# A minibinder interface on an actinomycete ferredoxin

The target was a ferredoxin from Actinomycetes, one of a family of small iron–sulfur electron carriers. Its site consisted mostly of loops, with a small hydrophobic patch bordered by acidic side chains and a glycine-rich stretch. All structures and outcomes described here were predicted by computation, and none was measured.

Target sequence: MAYVIGASCVDIMDRSCVEECPVDCIYEGERKLYINPAECIDCGACETACPEQAITVDRLAEATFRDDNRRFFEEPLPGRTTPLGTPGGAGGLGPVGVDTPLVNAR

Starting minibinder, 90 residues: DLESQKKALRFMLNKLKRKAKPEHKEIVEKLWEVYEGINREEDTEEAEEELDYAEEQVEEEVEDPRLRRHFLIAIRFLRRLIRRLRRERQ

Computed backbone of the complex, before any changes:
């Protein structure tokens, strides 16, 4: 079970959650942050750190954003041909700089 | 799955090694020793006792709250993995 970053993060991107993640599984788009559910260890540290309360556990998250957080990694992002997959940490990859179509359309 | 959990632990332990103060190096080394014992499928009975001691040391000696939290999370995950392996051997 993972944590999901929802709509309250869009155009805010506080980033307090990033530093609290012990496995660095929170990746930076252009307007929103995304948690890789394959890398998340379900520790919850990110949820308490977010002042916008944008982060919730998977089972309580709104389904549209739960699916979108997963698709960020599993489907090619706009302008790309291959999905990000499981990069092994946001620190090594750096900012992704693009968002999912869902977030772009908001 | 088991391999994903081991990968996450390896990541956490490497991060702790980079961030821990020199005076906490023994704690990091102990956690690595437990992790490697898991990879070699060794008897883990003593490992839980060593994790209990390490947790005590972290709570007493690690002053930085974020570093302390990361130590405790790693210990919790090591403990979970040990208990999972015991169940699978039965």
């Amino acid at each position: 079970m993972a944590y999901v970053i929802g709509a309250s993060c869009v155009d805010i991107m506080d980033r307090s959650c990033v530093e609290e993640c012990p496995v660095d599984c929170i990746y930076e788009g252009e307007r929103k942050l995304y948690i890789n559910p394959a890398e998340c260890i379900d520790c919850g540290a990110c949820e308490t750190a977010c002042p916008e309360q944008a982060i919730t556990v998977d089972r309580l998250a709104e389904a549209t954003f739960r699916d979108d957080n997963r698709r960020f990694f599993e489907e090619p992002l706009p302008g790309r041909t291959t999905p990000l997959g499981t990069p092994g940490g946001a620190g090594g990859l750096g900012p992704v700089g693009v968002d999912t179509p869902l977030v772009n359309a908001r | 799955d088991l391999e994903s959990q081991k990968k996450a632990l390896r990541f956490m332990l490497n991060k702790l090694k980079r961030k821990a103060k020199p005076e906490h190096k023994e704690i990091v080394e102990k956690l690595w020793e437990v992790y490697e014992g898991i990879n070699r499928e060794e008897d883990t009975e003593e490992a839980e006792e060593e994790l209990d001691y390490a947790e005590e040391q972290v709570e007493e000696e690690v002053e930085d709250p974020r570093l302390r939290r990361h130590f405790l999370i790693a210990i919790r995950f090591l403990r979970r993995l040990i208990r999972r392996l015991r169940r699978e051997r039965q």

The binder met the site with helices 1 and 4. Its Phe11, Met12, Ile73 and Phe77 covered the patch formed by target Pro22, Val23 and Ile41. Around this, binder Lys15 paired with target Asp24, while binder Arg66, Arg69 and His70 engaged the target's Glu19–Glu20 edge. Each variant was made from, and compared with, the incumbent, meaning the best design up to that point.

## The Pro22–Val23 patch and its acidic rim

The first variant, p.Met12Leu with p.Arg69Gln and p.Ile73Glu, ranked lower than the starting design. It could not be placed reliably, so only the old contacts offered clues. Binder Met12 had covered the hydrophobic patch, Arg69 had formed a salt bridge with target Glu20, and Ile73 had rested on target Pro22 and Cys43. Removing a positive charge and setting a carboxylate against nonpolar surface were both plausible costs.

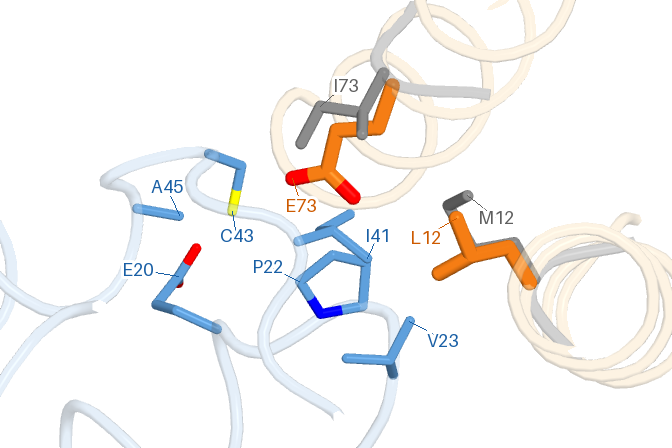
Substitutions p.Ile73Glu and p.Met12Leu laid onto the earlier pose near target Pro22, Val23 and Ile41, with old side chains gray, new ones orange and target residues blue. Dashes in these pictures mark polar contacts in a single prediction; the discussion ignores those that don't recur across predictions.

With p.Lys7Asn and p.Phe11Asn, the design came out far ahead in the prediction and became the incumbent. Binder Phe11 had lain across target Pro22, Val23 and Asp24; Asn11 hydrogen-bonded to the Val23 backbone and packed against Val23 and Gly88. Binder Lys15 gained a bond to the target Val18 backbone and Arg18 a salt bridge with target Asp24, although Met12 and Ile73 lost some packing. A small amide may have suited the loop's exposed backbone better than a ring. Position 7 made no steady contact either way, but the two effects were not separated.

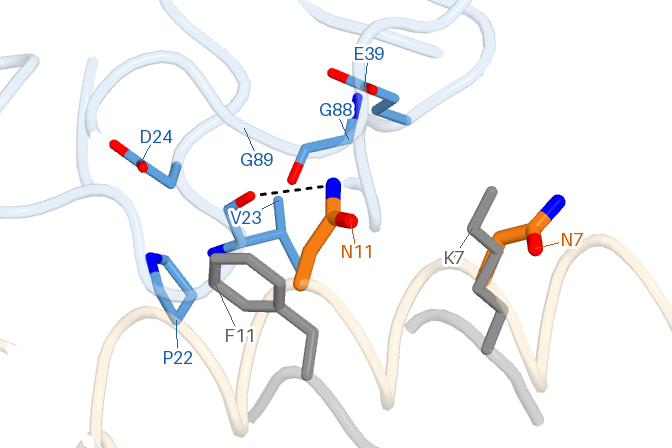
Substitutions p.Phe11Asn and p.Lys7Asn with target Val23, Asp24 and Gly88.

Combining p.Lys15Leu, p.Arg18Met and p.Arg66Glu gave a variant that ranked far lower, with no dependable pose. Binder Lys15 had bonded to the backbone of target Val18 and Cys21, while Arg18 and Arg66 had paired with target Asp24 and Glu20, respectively. Nonpolar side chains could not make such bonds, and Glu66 would probably have been repelled by the acidic rim.

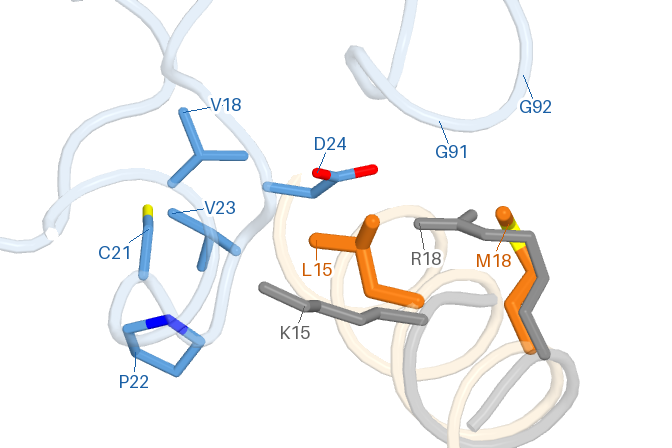
Substitutions p.Lys15Leu and p.Arg18Met laid onto the earlier pose beside target Val18, Cys21 and Asp24.

The variant carrying p.Lys15Arg, p.Arg66Ala and p.Phe77Val came out far behind, and its placement was uncertain. Arginine kept the charge at position 15, but its broad guanidinium group may not have fitted where lysine met the target backbone. The other substitutions shortened side chains that had reached target Glu19 and Glu20 (Arg66) and Ile41 (Phe77), so any of the three could have contributed.

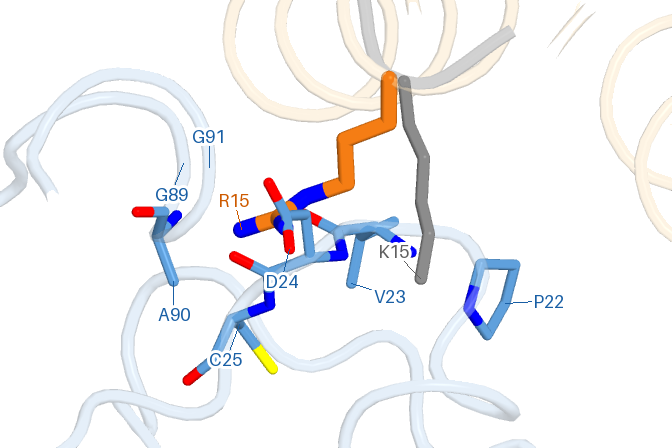
Substitution p.Lys15Arg laid onto the earlier pose near target Pro22, Val23 and Asp24.

Together, p.Gln5Lys and p.Lys30Arg ranked far lower than the incumbent. Neither position, in binder helices 1 and 2 respectively, touched the target consistently before or after, and the contacts did not explain the drop.

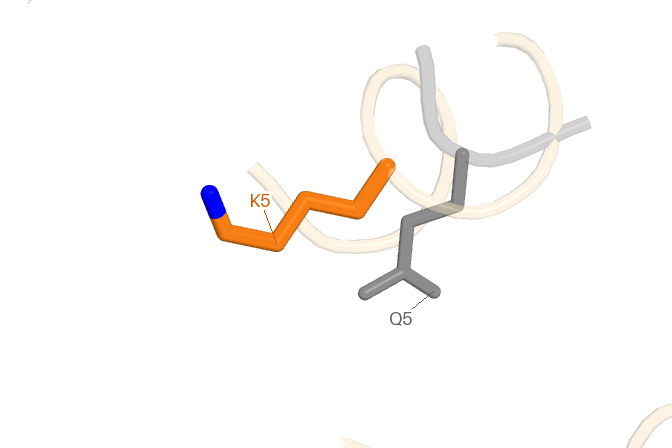
Substitution p.Gln5Lys, with no target residue close enough to draw.

Pairing p.Met12Leu with p.Phe77Val left the design far behind in the prediction, without a reliable pose. Binder Met12 had packed against target Val23 and Ile41, and Phe77 against Ile41. Shorter, branched side chains may have fitted this patch poorly despite remaining hydrophobic.

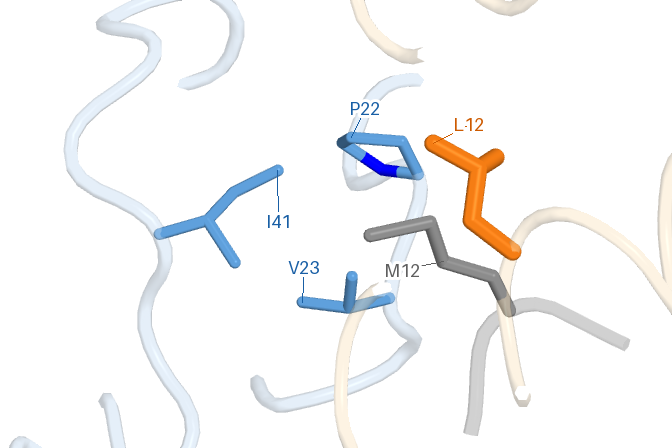
Substitution p.Met12Leu beside target Pro22, Val23 and Ile41.

On its own, p.Ala8Gly ranked far lower and yielded no confident complex. Binder Ala8 had only grazed target Val23 and Ile41, so lost packing seemed an incomplete explanation. Glycine forms helices much less readily than alanine and may have loosened this part of helix 1.

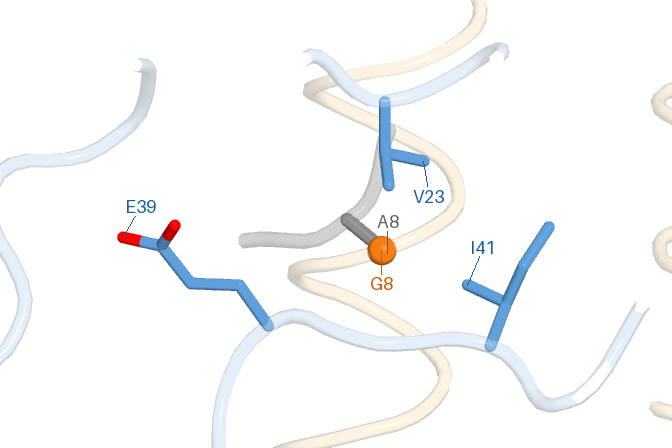
Substitution p.Ala8Gly with target Val23, Glu39 and Ile41.

The combination of p.Met12Ala, p.Trp32Lys and p.Arg76Glu ranked higher, and all three were carried forward. Binder Ala12 kept methionine's contact with target Val23 but not with Ile41; positions 32 and 76 had no steady contacts before or after. Binder Ala8 now packed against target Val23, Arg10 bonded to the backbone of target Thr86, and Asn11 bonded to target Glu39. Less bulk at position 12 may have let helix 1 settle closer, although that substitution was not tested alone.

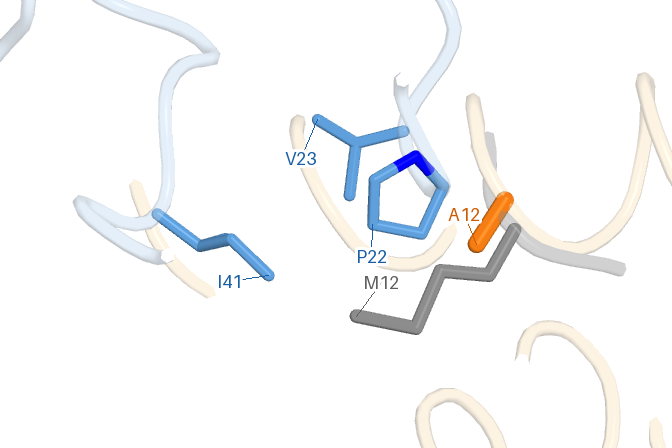
Substitution p.Met12Ala facing target Pro22, Val23 and Ile41.

Adding p.Asn39Lys and p.Ala47Met left the ranking about level, and neither was kept. Both positions, in binder helices 2 and 3, stayed off the interface. Binder Arg10 and Asn11 gained contacts with target Glu39, without evident benefit.

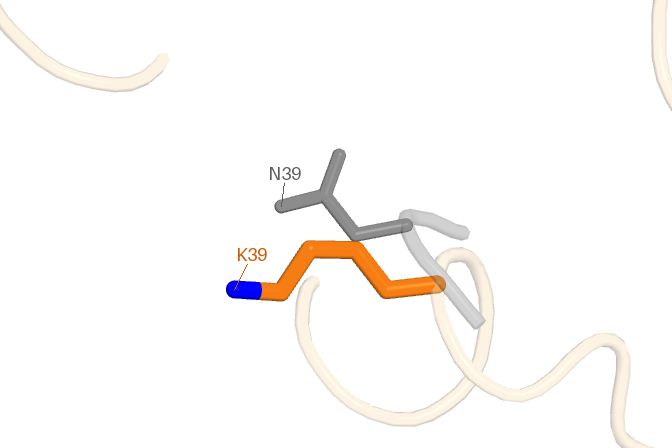
Substitution p.Asn39Lys, with no target residue within drawing range.

## Helix 4 along Glu20 and Ile41

A variant with p.Ala12Ser and p.Arg66Leu ranked about the same as the incumbent, which stayed. Binder Ser12 only brushed target Pro22 and Val23, where alanine had packed against Val23, and Ala8 lost its own packing there. Leu66 lay against target Glu20 but gave up arginine's salt bridges with Glu19 and Glu20. Those bridges therefore appeared dispensable, at least in this pairing.

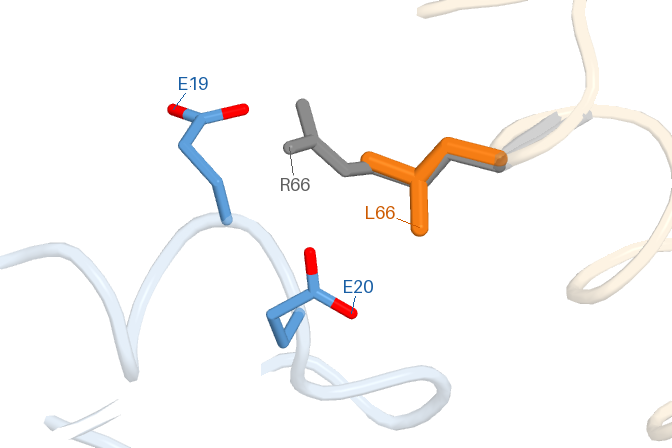
Substitution p.Arg66Leu beside target Glu19 and Glu20.

The single substitution p.Phe77Leu came out ahead in the prediction and entered the incumbent. Binder Phe77 had packed against target Ile41, whereas Leu77 made only glancing contact with Val23 and Ile41, and binder Ala8 lost its packing on target Val23. Added contact thus did not explain the gain. Leucine may simply have been easier to accommodate, and it favors helices more than the valine tried earlier.

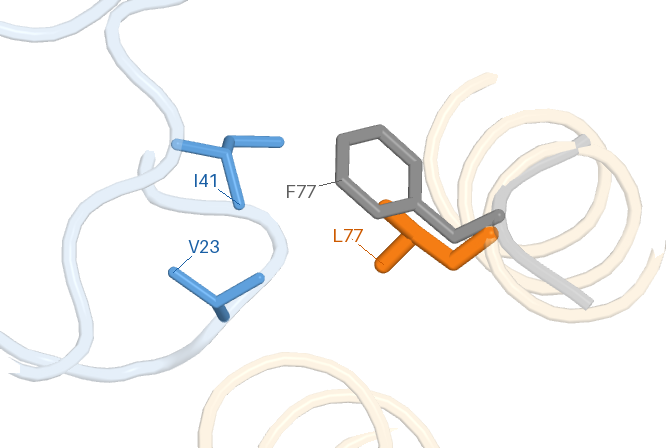
Substitution p.Phe77Leu near target Val23 and Ile41.

## Helix 1 along the Thr86–Gly91 stretch

With p.Asn7Gly and p.Ala12Leu, the design ranked far lower. Binder Asn7 by then rested on target Thr86, a contact that glycine lost, and the bond from binder Asn14 to the target Gly88 backbone also disappeared. Leu12 packed against target Pro22 and Val23 more fully than alanine had. Its bulk may have displaced helix 1, or glycine may have destabilized it.

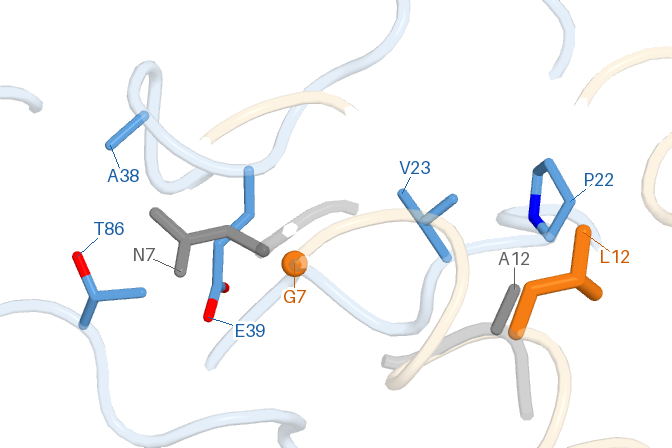
Substitutions p.Ala12Leu and p.Asn7Gly with target Pro22, Val23 and Thr86.

The pair p.Asn7Arg and p.Ala47Met came out far behind. Binder residue 7 moved from target Thr86 to Gly88, while position 47 remained out of contact. Binder Asn11 lost its bond to target Glu39 and its packing on Gly88, and Asn14 lost its bond to the Gly88 backbone. New contacts, including an Asn11 bond to that backbone and a salt bridge from binder Lys15 to target Asp24, did not compensate. Since p.Ala47Met had been tolerated earlier, the long arginine was the likelier cause.

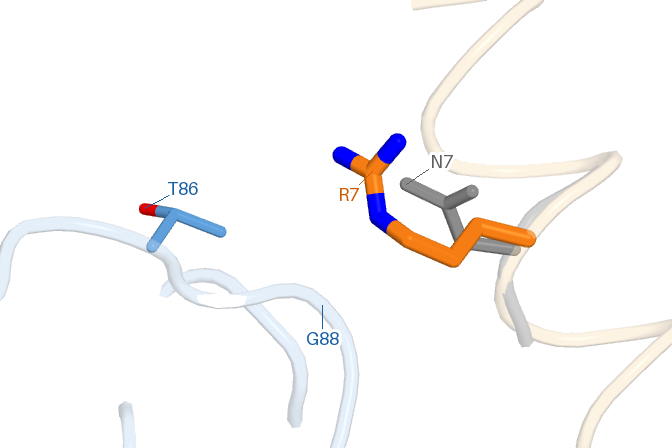
Substitution p.Asn7Arg near target Thr86 and Gly88, with the old binder laid onto the new pose.

Made alone, p.Arg18Val ranked far lower than the incumbent. Binder Arg18 had formed a salt bridge with target Asp24 and lain against Gly91; the short, uncharged valine did neither. Binder Asn7 also shifted from target Thr86 to Gly88, and Asn11 lost its hold on target Glu39 and Gly88. Arg18 therefore seemed to help position the helix as well as supply charge.

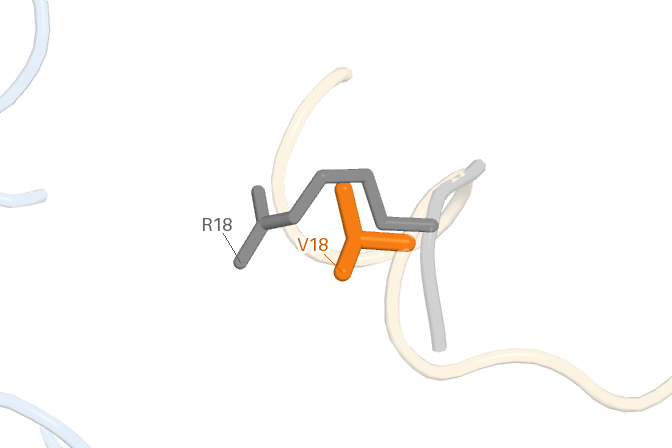
Substitution p.Arg18Val, with the old binder laid onto the new pose and no target residue close enough to draw.

## The scaffold behind the interface

Introducing p.Lys30Arg with p.Glu45Asp made little difference to the ranking, and the incumbent stayed. Both preserved charge at binder positions without steady target contacts. This cast suspicion on p.Gln5Lys for the earlier drop involving p.Lys30Arg, although the background had since changed.

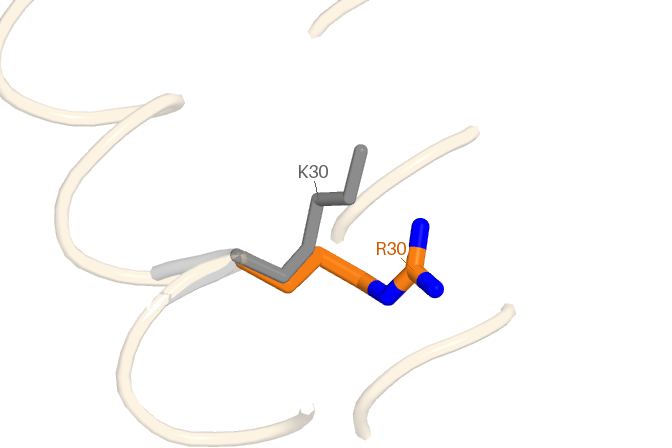
Substitution p.Lys30Arg, with no target residue near enough to show.

Tested by itself, p.Asn39Lys came out about even and was not retained. Neither side chain engaged the target from helix 2, suggesting that positive charge offered little away from the acidic rim.

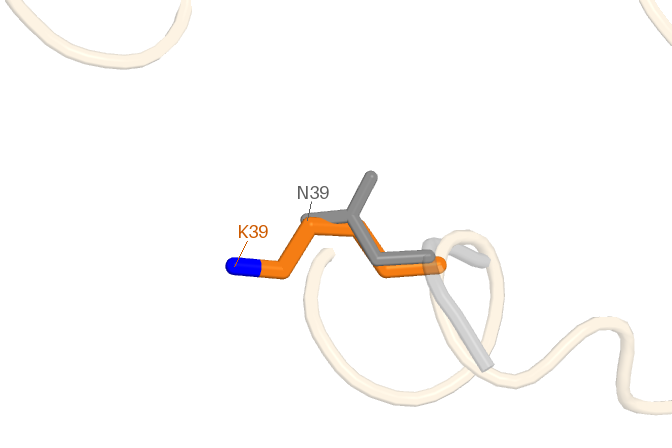
Substitution p.Asn39Lys, with the target too distant to draw.

The p.Glu33Ser variant ranked roughly level, leaving the incumbent in place. It removed a negative charge from binder helix 2, where neither glutamate nor serine made a lasting target contact.

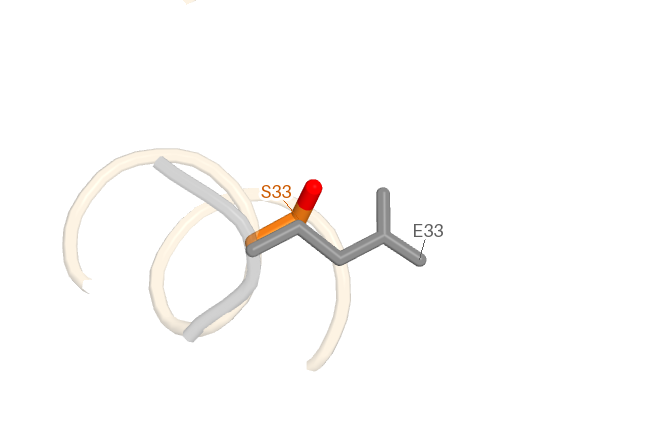
Substitution p.Glu33Ser, with no target residue in range.

With p.Leu2Phe, p.His24Glu and p.Lys25Met, the ranking was essentially unchanged, and none was kept. All three binder positions lay outside the interface before and after, which probably explained their tolerance of altered size and charge.

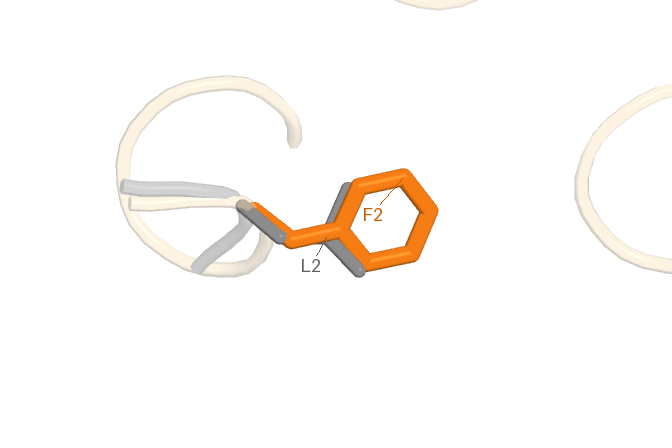
Substitution p.Leu2Phe, with no target residue close enough to appear.

## Helix 1 between Val23 and Glu39

The variant combining p.Ala8Asn, p.Asn11Asp and p.Arg66Met came out far behind in the prediction and could not be confidently positioned. Binder Asn11 had bonded to target Glu39 and the Val23 backbone; aspartate lacks the amide donor and would have brought a like charge toward Glu39. Asn8 added bulk where alanine had skimmed target Val23, Glu39 and Ile41. Met66 could not keep the salt bridge with target Glu20, though the earlier tolerance of leucine made this a less likely cause.

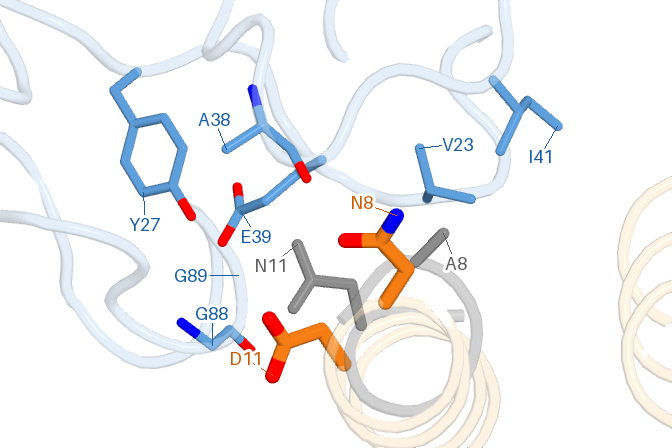
Substitutions p.Asn11Asp and p.Ala8Asn laid onto the earlier pose near target Val23, Glu39, Ile41 and Gly88.

## The whole interface

The best design overall carried p.Lys7Asn, p.Phe11Asn, p.Met12Ala, p.Trp32Lys, p.Arg76Glu and p.Phe77Leu. It ranked far higher than the starting design, and its interface was predicted with confidence.

Final sequence: DLESQKNALRNALNKLKRKAKPEHKEIVEKLKEVYEGINREEDTEEAEEELDYAEEQVEEEVEDPRLRRHFLIAIELLRRLIRRLRRERQ

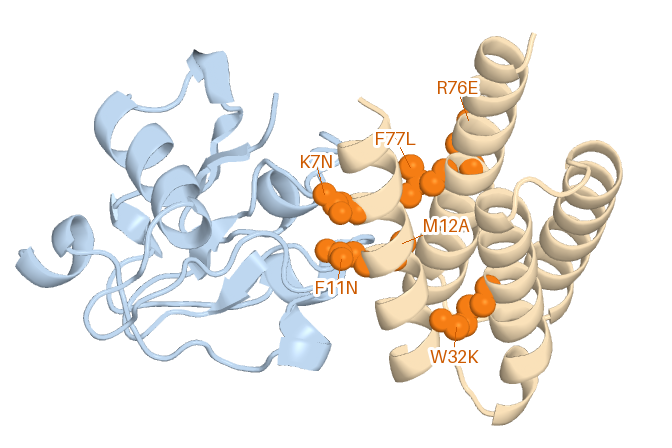
The final complex, with the target pale blue, the binder pale orange and side chains that differ from the start shown as orange spheres.

The predictions favored a largely polar helix 1 that engaged the target's backbone as well as its acids. Binder Asn11 bonded to target Val23 and Glu39, Asn14 bonded to target Gly88, and Asn7 rested on target Thr86. Long basic side chains continued this face: binder Lys15 bonded to the backbone of target Val18, Glu19 and Cys21, Lys19 paired with target Glu19, and Arg18 paired with target Asp24. Of these, only Arg18 had its importance shown by a lone substitution.

Against the hydrophobic patch, modest side chains were favored: alanine at binder positions 8 and 12, with serine apparently tolerated at 12, and leucine at 77. On helix 4, binder His70 and Ile73 covered target Pro22, while Arg66, Arg69 and His70 held target Glu20, although the charge at position 66 seemed optional.

The clearest things to avoid were glycine at binder position 8 and valine in place of Arg18. Less certainly, because they came in combinations, the predictions disfavored replacing Lys15, glycine or arginine at 7, leucine at 12, valine at 77, and acidic residues at 11, 66 or 73. Changes confined to positions outside the interface were mostly neutral, and none ranked higher.